Researcher: The target is a carrier domain-containing protein from Bacteroidota, with this sequence: MERKEIMAELEKIFAEALQEEQVTLTDETTAADVEGWDSVSNMIIISEVEKHFGLKLKLREIIRMKNVGALCDLIVEKTNK

The starting antibody Fv is: VH: QVQLVQSGAEVKKPGASVKVSCKASGYTFTSHRIHWVRQAPGQGLEWMGYINPNNGSTSYHQNFKDRVTMTRDTSISTAYMELSRLRSDDTAVYYCARLRIKLSPDPNPGIWGQGTTVTVSS VL: DIVMSQSPSSLSASVGDRVTITCKSSQSLHYKFINLDILAWYQQKPGKSPKLLIYWASTRASGVPDRFSGSGSGTDFTLTISSLQPEDFATYYCQQYKRPYTFGQGTKLEIK

In silico complex, binder last:
């Protein structure tokens, strides 16, 4: 799956988890940039990412993610490339 | 205490502009969007849009998109709503509010400013 | 826009009555990830800012009396006041907080 396609799917997942009609994400996007992205919604987002992409994120990987770009990098890595 | 305190009443002529301020206190100003809602005399609540104070991005309702400008000054924790080309039917009370309901526990959901009366008359 | 339609537009009732106000949305307000409905109820007294009563369709805000309850899901929602008090004279609004935010047209409740 291409990185741009992954980002588009993340935007859909974030929108649903954050009760938004639409969310625009960039590699630099952090929790401070997105209203409603907190520890609770982050857990929901991570769970939906795991289900959607058929992957599992380790706690260490989740804690180390600084921004959406890091999450996207992990998805690329874990979906076989 | 979480508060939103608005600027005082305004009287304007048709064609003018009005700029209403909304000063936030008691929380991290950049953590919540500031919404603007107006209420004409004897009428219901009309959502106008919001600003994200963190980055200044805005979302305007279609009815106001070409006349409204929402800005903020993070150094004084203040949001602004400016409405241009005023008409008599813009006479209303204008509210700023935090309307977002969080999933995490929130002791202060649904905080509104006191309202700013704007009267537009010839 | 998600259109929020309230019924009735106004009503009169006596102290102690059970009152119901309905709100219908033009689209589902259910968010599957959280299994919650993004619907709030506000009370507004003359000359005052709106006050949040209910959010997530059925969760009472802090300090709101037990006589206020919310119910419904999807597109159909109800605010109930189980035993009307004199201080409940107000206009009530439903509101959805999916974007763009919209309010119902209001229901004016008169006590008598």
């Amino acid at each position: 799956m291409e990185r741009k396609e992954i980002m588009a799917e993340l935007e859909k997942i974030f929108a649903e988890a954050l009760q938004e009609e639409q969310v625009t994400l960039t590699d630099e996007t952090t929790a401070a940039d997105v209203e409603g992205w907190d520890s609770v919604s982050n857990m929901i987002i991570i769970s939906e990412v795991e289900k959607h992409f058929g992957l599992k994120l380790k706690l260490r990987e989740i804690i180390r993610m600084k921004n959406v770009g890091a999450l996207c990098d992990l998805i690329v890595e874990k979906t076989n490339k | 205490q979480v508060q939103l305190v608005q600027s005082g009443a305004e009287v304007k002529k048709p064609g003018a502009s009005v700029k209403v301020s909304c000063k936030a206190s008691g929380y991290t100003f950049t953590s919540h969007r500031i919404h603007w809602v107006r209420q004409a005399p004897g009428q219901g609540l009309e959502w106008m849009g919001y600003i994200n104070p963190n980055n200044g991005s805005t979302s305007y309702h279609q009815n106001f998109k070409d006349r409204v400008t929402m800005t903020r000054d993070t150094s004084i924790s203040t949001a602004y709503m400016e409405l241009s080309r005023l008409r008599s039917d813009d006479t209303a009370v204008y509210y700023c509010a935090r309307l977002r309901i969080k999933l995490s526990p929130d002791p202060n959901p649904g905080i509104w400013g006191q309202g700013t009366t704007v009267t537009v008359s010839s | 826009d998600i259109v929020m339609s309230q019924s009735p537009s106004s009503l009169s009732a006596s102290v102690g009555d059970r009152v119901t106000i309905t709100c219908k949305s033009s689209q589902s307000l259910h968010y599957k990830f959280i299994n919650l409905d993004i619907l709030a109820w506000y009370q507004q007294k003359p000359g005052k800012s709106p006050k949040l009563l209910i959010y997530w369709a059925s969760t009472r805000a802090s300090g709101v009396p037990d006589r206020f309850s919310g119910s419904g899901s999807g597109t159909d929602f109800t605010l109930t006041i189980s035993s009307l008090q004199p201080e409940d004279f107000a206009t009530y609004y439903c509101q959805q907080y999916k974007r763009p935010y919209t309010f119902g047209q209001g229901t004016k409740l008169e006590i008598k």

Modeller: Every structure and effect described here is computed rather than measured, with each outcome resting on how a prediction rates the interface.

Researcher: With the heavy (H:) and light (L:) chains each numbered sequentially, the first variant is L:p.Tyr31Ser, in CDR-L1. The tyrosine lies against target Glu16 and Gln19. What does a small polar residue do there?

Modeller: Predicted binding is about the same, so the starting design remains the running best. The serine only grazes target Glu16. Elsewhere, L:Pro100 meets target Glu21, while H:Asn54 loses its hydrogen bond to the backbone of target Ala32. The gains and losses may cancel.

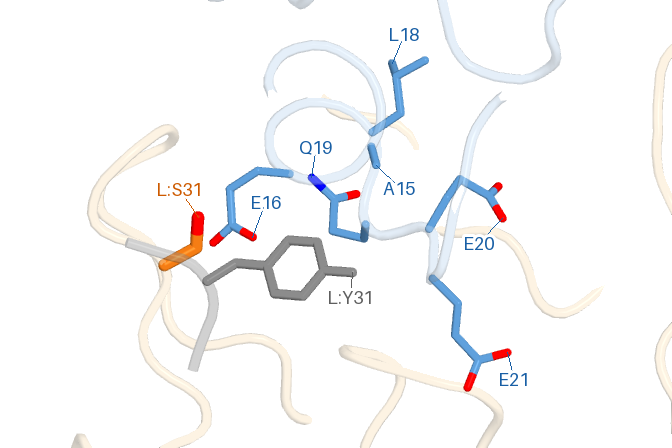
L:p.Tyr31Ser near target Glu16, Gln19 and Glu21, with the old side chain gray, the new one orange and target residues blue. These views use one predicted model apiece and draw its polar contacts as dashes; a bond that most other predictions lack is treated as absent in the text.

Researcher: L:Phe33, in the same loop, rests on Ile13, Glu16, Ala17, Ile44 and Glu48 of the target. How does L:p.Phe33Tyr fare?

Modeller: It is a poorer predicted binder and is dropped. The complex has no reliable predicted arrangement, so its contacts are unknown. Possibly the added hydroxyl is hard to accommodate against this partly nonpolar surface.

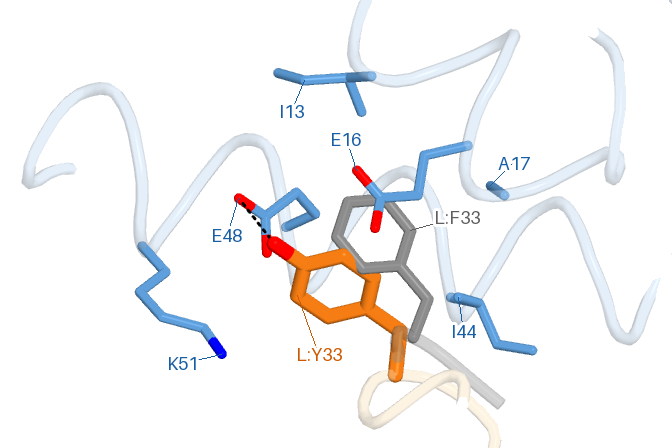
L:p.Phe33Tyr with target Ile13, Glu16, Ala17, Ile44 and Glu48.

Researcher: What about L:p.Tyr31Asn, putting an amide in place of the ring that touches target Glu16 and Gln19?

Modeller: The variant is neither a better nor a poorer predicted binder, and tyrosine stays. The asparagine hydrogen-bonds to the backbone of target Glu16, and the contacts elsewhere shift as they do with serine. In this design, the ring appears dispensable.

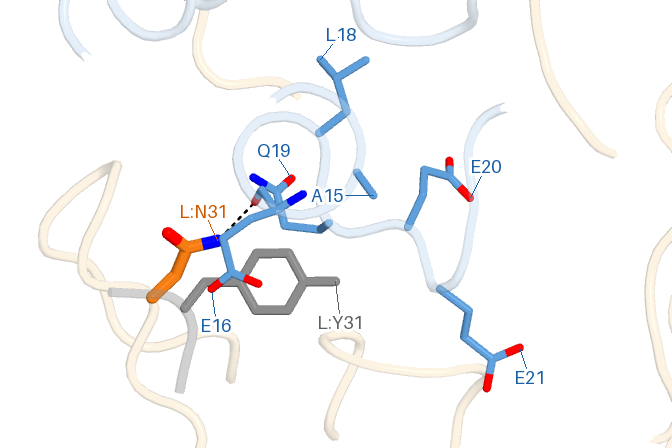
L:p.Tyr31Asn beside target Glu16, Gln19 and Glu21.

Researcher: In CDR-H2, H:Asn52 makes only glancing contact with target Asp33. What comes of H:p.Asn52Tyr?

Modeller: That gives a better predicted binder, which becomes the running best. The tyrosine lies against target Asp33 and Glu35 and hydrogen-bonds to the backbone of target Ala32. It probably spans a gap that asparagine leaves open, offering the target loop both a broad face and a polar tip.

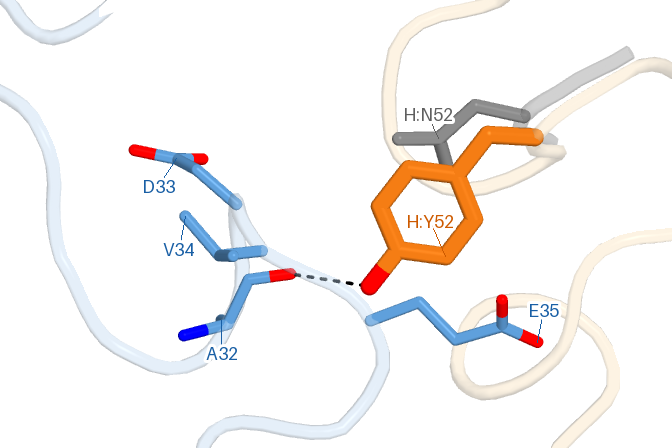
H:p.Asn52Tyr with target Ala32, Asp33, Val34 and Glu35.

Researcher: L:p.Trp56Arg puts a positive charge in CDR-L2, where the tryptophan just brushes target Gln19. Does it matter?

Modeller: Predicted binding is level with the running best, and the edit is not kept. The arginine finds no lasting partner, although L:Tyr31 gains hydrogen bonds to the backbone of target Gln19 and Glu20, and L:Arg99 touches target Glu21. Adding charge near an acidic target seems insufficient by itself.

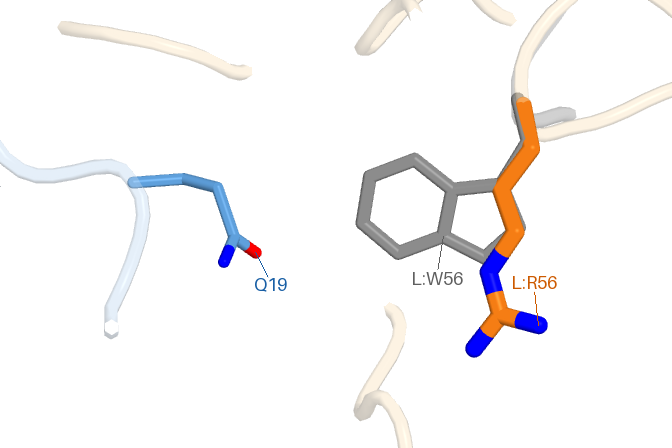
L:p.Trp56Arg near target Gln19.

Researcher: H:Tyr52 bonds to the backbone of target Ala32 and covers target Asp33 and Glu35. What happens with H:p.Tyr52Leu?

Modeller: The result is a far poorer predicted binder, so tyrosine is retained. The antibody cannot be placed on the target with confidence. Leucine has neither a flat ring nor a hydroxyl, which may leave it ill suited to this polar loop.

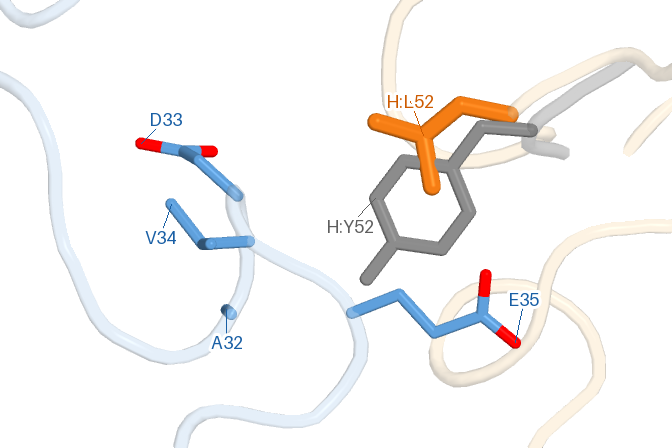
H:p.Tyr52Leu alongside target Ala32, Asp33 and Glu35.

Researcher: And H:p.Tyr52Ile, replacing the same tyrosine against target Ala32, Asp33 and Glu35?

Modeller: It too is a much poorer predicted binder and is discarded. Again there is no trustworthy arrangement to inspect. Together with leucine, it suggests that hydrophobic bulk cannot stand in for tyrosine here, wherever the side chain branches.

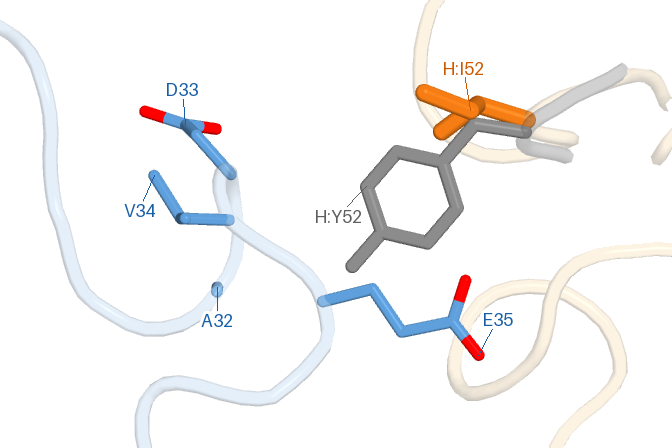
H:p.Tyr52Ile with target residues Ala32 to Glu35.

Researcher: L:Ile38, in CDR-L1, sits against target Gln19. What does L:p.Ile38Leu do?

Modeller: This variant is a far better predicted binder and takes over as the running best, with H:Tyr52 carried along. Leucine still touches target Gln19, but across the interface H:Tyr52 gains hydrogen bonds to the backbone of target Asp33, Val34 and Glu35. H:Asn54 loses its bond to target Ala32, and L:Tyr31 leaves target Glu16. Moving the branch one carbon outward may let the target settle differently against both chains; the local contact alone does not explain so large a gain.

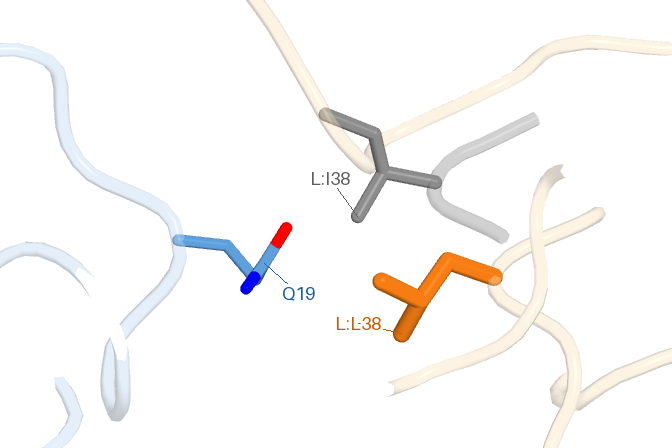
L:p.Ile38Leu next to target Gln19.

Researcher: L:Tyr97, in CDR-L3, has no consistent contact with the target. How does L:p.Tyr97Val turn out?

Modeller: It makes a poorer predicted binder, and the running best stands. Valine has no stable target contact either, so the contacts offer no explanation. The tyrosine might support neighbouring binding loops.

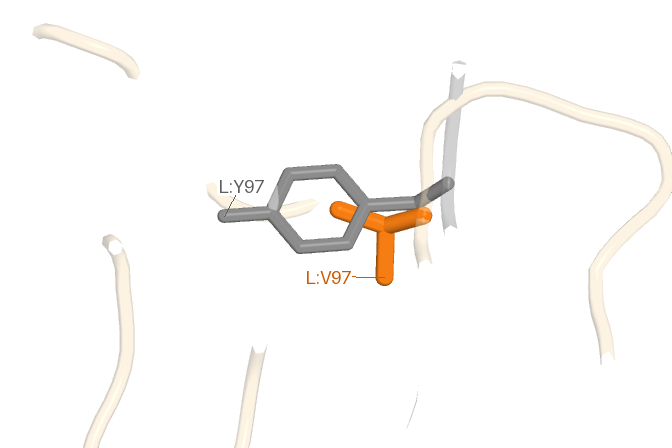
L:p.Tyr97Val, with no target residue close enough to be drawn.

Researcher: L:Phe33 now lies on target Glu16, Ala17, Ile44 and Glu48. What is the effect of L:p.Phe33Ser?

Modeller: The variant is a far poorer predicted binder, so phenylalanine stays. Serine scarcely reaches target Glu16, Ala17 and Ile44. Distant hydrogen bonds also disappear: H:Tyr52 to target Val34, H:Leu103 to target Asp38, and H:Ser104 to target Ser39. Given the tyrosine result as well, a large, wholly nonpolar ring seems to anchor the antibody across the target's helices.

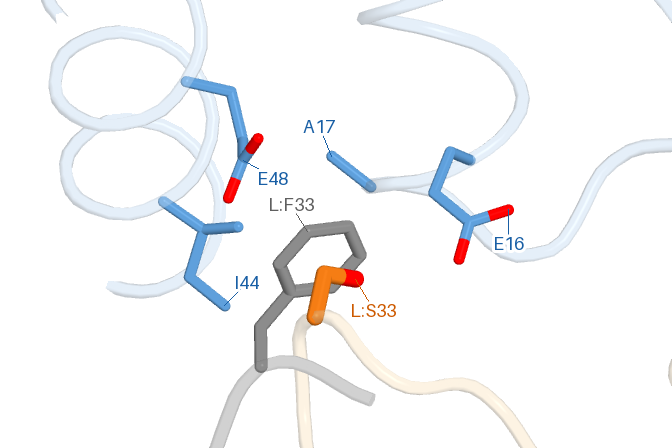
L:p.Phe33Ser with target Glu16, Ala17, Ile44 and Glu48.

Researcher: With L:Leu38 present, H:Tyr52 bonds to the target backbone from Asp33 to Glu35 and rests on Val34 and Glu35. What does H:p.Tyr52Leu give in this setting?

Modeller: It gives a poorer predicted binder and is not adopted. The leucine holds no steady contact with the target, which supports the idea that this position depends on tyrosine's reach and hydrogen bonding.

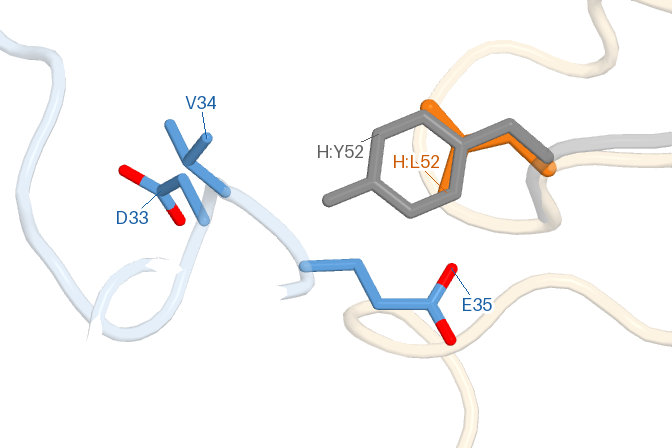
H:p.Tyr52Leu beside target Asp33, Val34 and Glu35.

Researcher: In CDR-H1, H:Arg33 forms salt bridges with target Glu20 and Glu35, and also meets Glu35 through packing and a backbone hydrogen bond. What about H:p.Arg33Lys?

Modeller: Lysine makes a better predicted binder and joins H:Tyr52 and L:Leu38 in the running best. It keeps all those interactions, so the contacts do not account for the gain. Perhaps its compact charged tip fits between the glutamates more easily than arginine's broad guanidinium group.

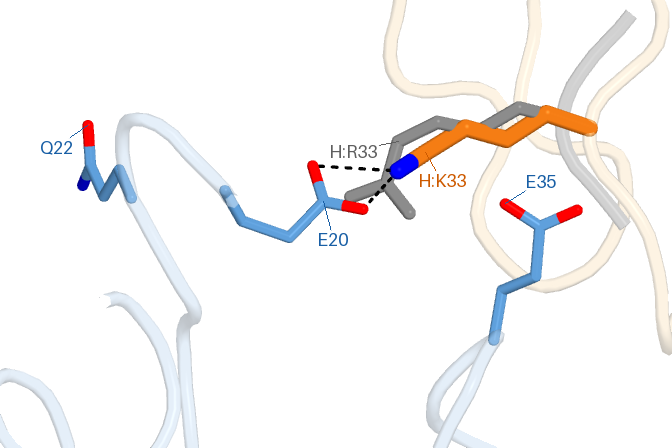
H:p.Arg33Lys among target Glu20, Gln22 and Glu35.

Researcher: H:Tyr52 now both lies along target Asp33, Val34 and Glu35 and bonds to their backbone. How does H:p.Tyr52Thr compare?

Modeller: It is a poorer predicted binder, leaving the running best unchanged. Threonine makes no sustained contact, and H:Asn54 loses its hold on target Asp33, though H:His32 now touches target Glu35. A hydroxyl on so short a side chain presumably cannot reach the target backbone.

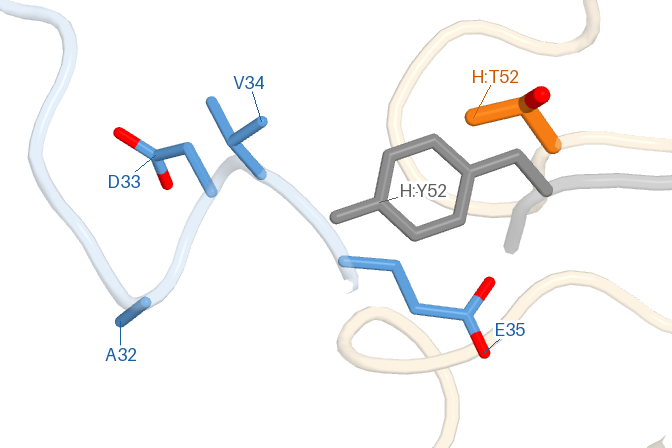
H:p.Tyr52Thr near target Ala32, Asp33, Val34 and Glu35.

Researcher: In the running best, L:Tyr31 hydrogen-bonds to the backbone of target Ala17 and presses on target Ala17, Gln19 and Ile44. What follows from L:p.Tyr31Asp?

Modeller: A poorer predicted binder results, and the edit is set aside. Aspartate keeps only the contact with target Gln19. L:Arg99 gains a bond to that residue's backbone, but L:Lys32 loses its salt bridge to target Glu16, L:Phe33 leaves target Ile44, and H:Ser104 loses its bond to the backbone of target Val40. Negative charge is probably unwelcome near the target's glutamates. The ring may also matter more now than in the starting design, where serine and asparagine are tolerated.

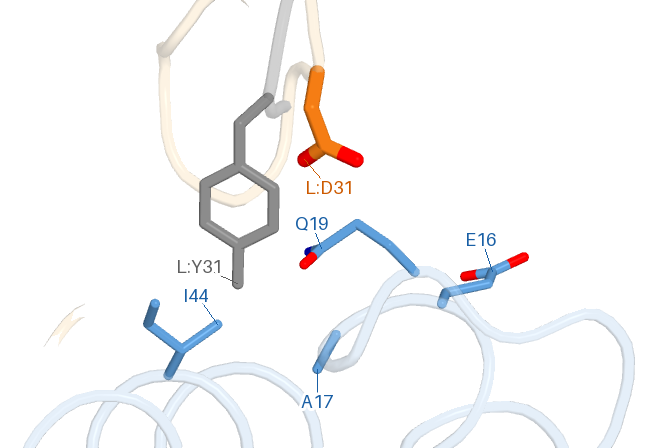
L:p.Tyr31Asp with target Glu16, Ala17, Gln19 and Ile44.

Researcher: H:Leu103, in CDR-H3, touches target Val40 and Ser41 and bonds through its backbone to target Asp38. What does H:p.Leu103Thr change?

Modeller: The variant is a poorer predicted binder, so leucine remains. Threonine keeps the backbone bond and the contact with target Val40, adding hydrogen bonds to target Asp38 and the backbone of target Ser41. However, neighbouring H:Ser104 loses hydrogen bonds to target Asp38, Ser39 and Val40, gaining only packing against Val40. The new bonds seem to come at the neighbour's expense.

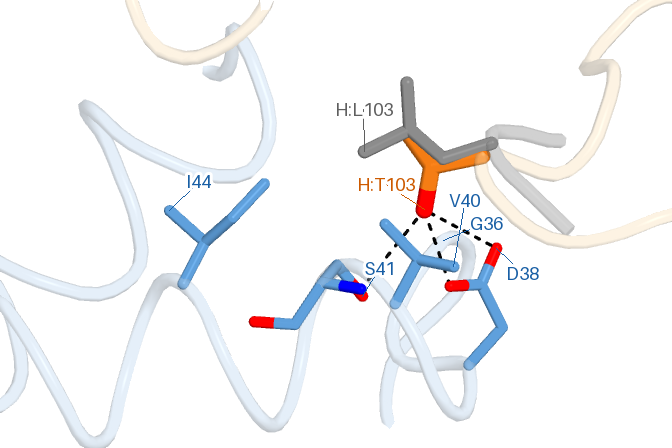
H:p.Leu103Thr beside target Asp38, Val40 and Ser41.

Researcher: L:Ile34, in CDR-L1, only skims target Ile44. What is predicted for L:p.Ile34Leu?

Modeller: It is a comparable predicted binder and is not carried forward. Leucine rests more fully on target Ile44, but that apparently adds little, perhaps because L:Tyr31 and L:Phe33 already cover this residue.

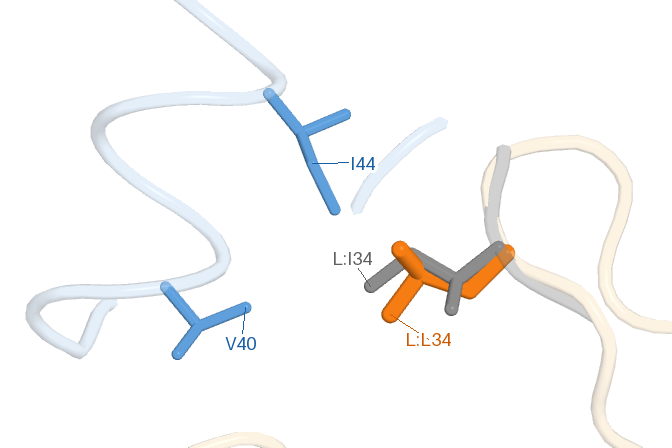
L:p.Ile34Leu near target Val40 and Ile44.

Researcher: L:p.Tyr31Trp enlarges the side chain that contacts target Ala17, Gln19 and Ile44 and bonds to the Ala17 backbone. How does it do?

Modeller: Tryptophan yields a poorer predicted binder, and tyrosine is kept. It touches the same residues but lacks the hydrogen bond. H:Ser104 also loses its backbone bond and packing with target Asp38, and its bond to target Ser39. The larger ring may nudge the target away from CDR-H3.

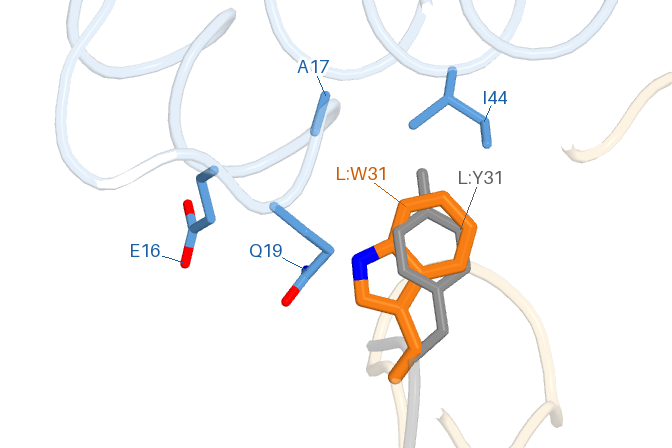
L:p.Tyr31Trp alongside target Glu16, Ala17, Gln19 and Ile44.

Researcher: Which design is best overall?

Modeller: It is H:p.Arg33Lys + H:p.Asn52Tyr + L:p.Ile38Leu, a far better predicted binder than the start, with a confidently modelled interface. Its sequence is: VH: QVQLVQSGAEVKKPGASVKVSCKASGYTFTSHKIHWVRQAPGQGLEWMGYIYPNNGSTSYHQNFKDRVTMTRDTSISTAYMELSRLRSDDTAVYYCARLRIKLSPDPNPGIWGQGTTVTVSS VL: DIVMSQSPSSLSASVGDRVTITCKSSQSLHYKFINLDLLAWYQQKPGKSPKLLIYWASTRASGVPDRFSGSGSGTDFTLTISSLQPEDFATYYCQQYKRPYTFGQGTKLEIK

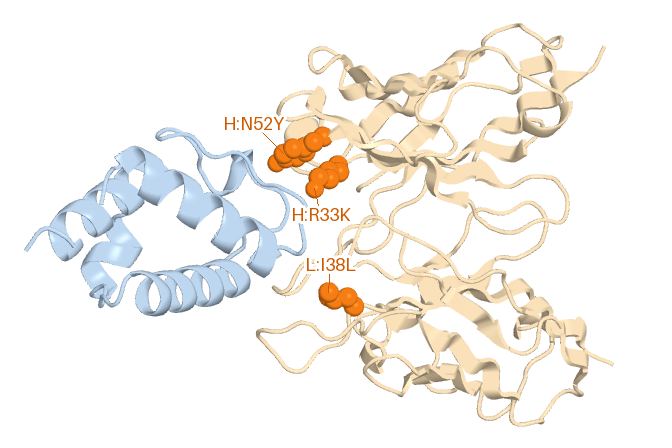
The whole final complex, with the target pale blue, the binder pale orange and the side chains that differ from the start as orange spheres.

Researcher: What does this target want from a binder?

Modeller: At the target's acidic loops, the predictions favor well-placed positive charge and hydrogen bonds. H:Lys33, preferred over arginine, pairs with target Glu20 and Glu35, and H:Arg100 also pairs with Glu20. H:Tyr52 reaches the target backbone from Asp33 to Glu35, with H:Asn54 beside it on Asp33. Nonpolar H:Leu103 and small, polar H:Ser104 share the target stretch from Asp38 to Ser41.

On the helical side, they favor a plain aromatic ring at L:Phe33 over target Ala17 and Ile44, a ring with a hydroxyl at L:Tyr31, and positive charge at L:Lys32 for target Glu16. Beside target Gln19, L:Leu38 is strongly preferred to isoleucine.

They argue against aliphatic or short replacements for H:Tyr52, shrinking L:Phe33 or giving it a hydroxyl, an acid or a larger ring at L:Tyr31, threonine at H:Leu103, and valine at L:Tyr97, despite its lack of steady target contact. An extra local contact does not guarantee better predicted binding, so each edit is best judged across the whole interface.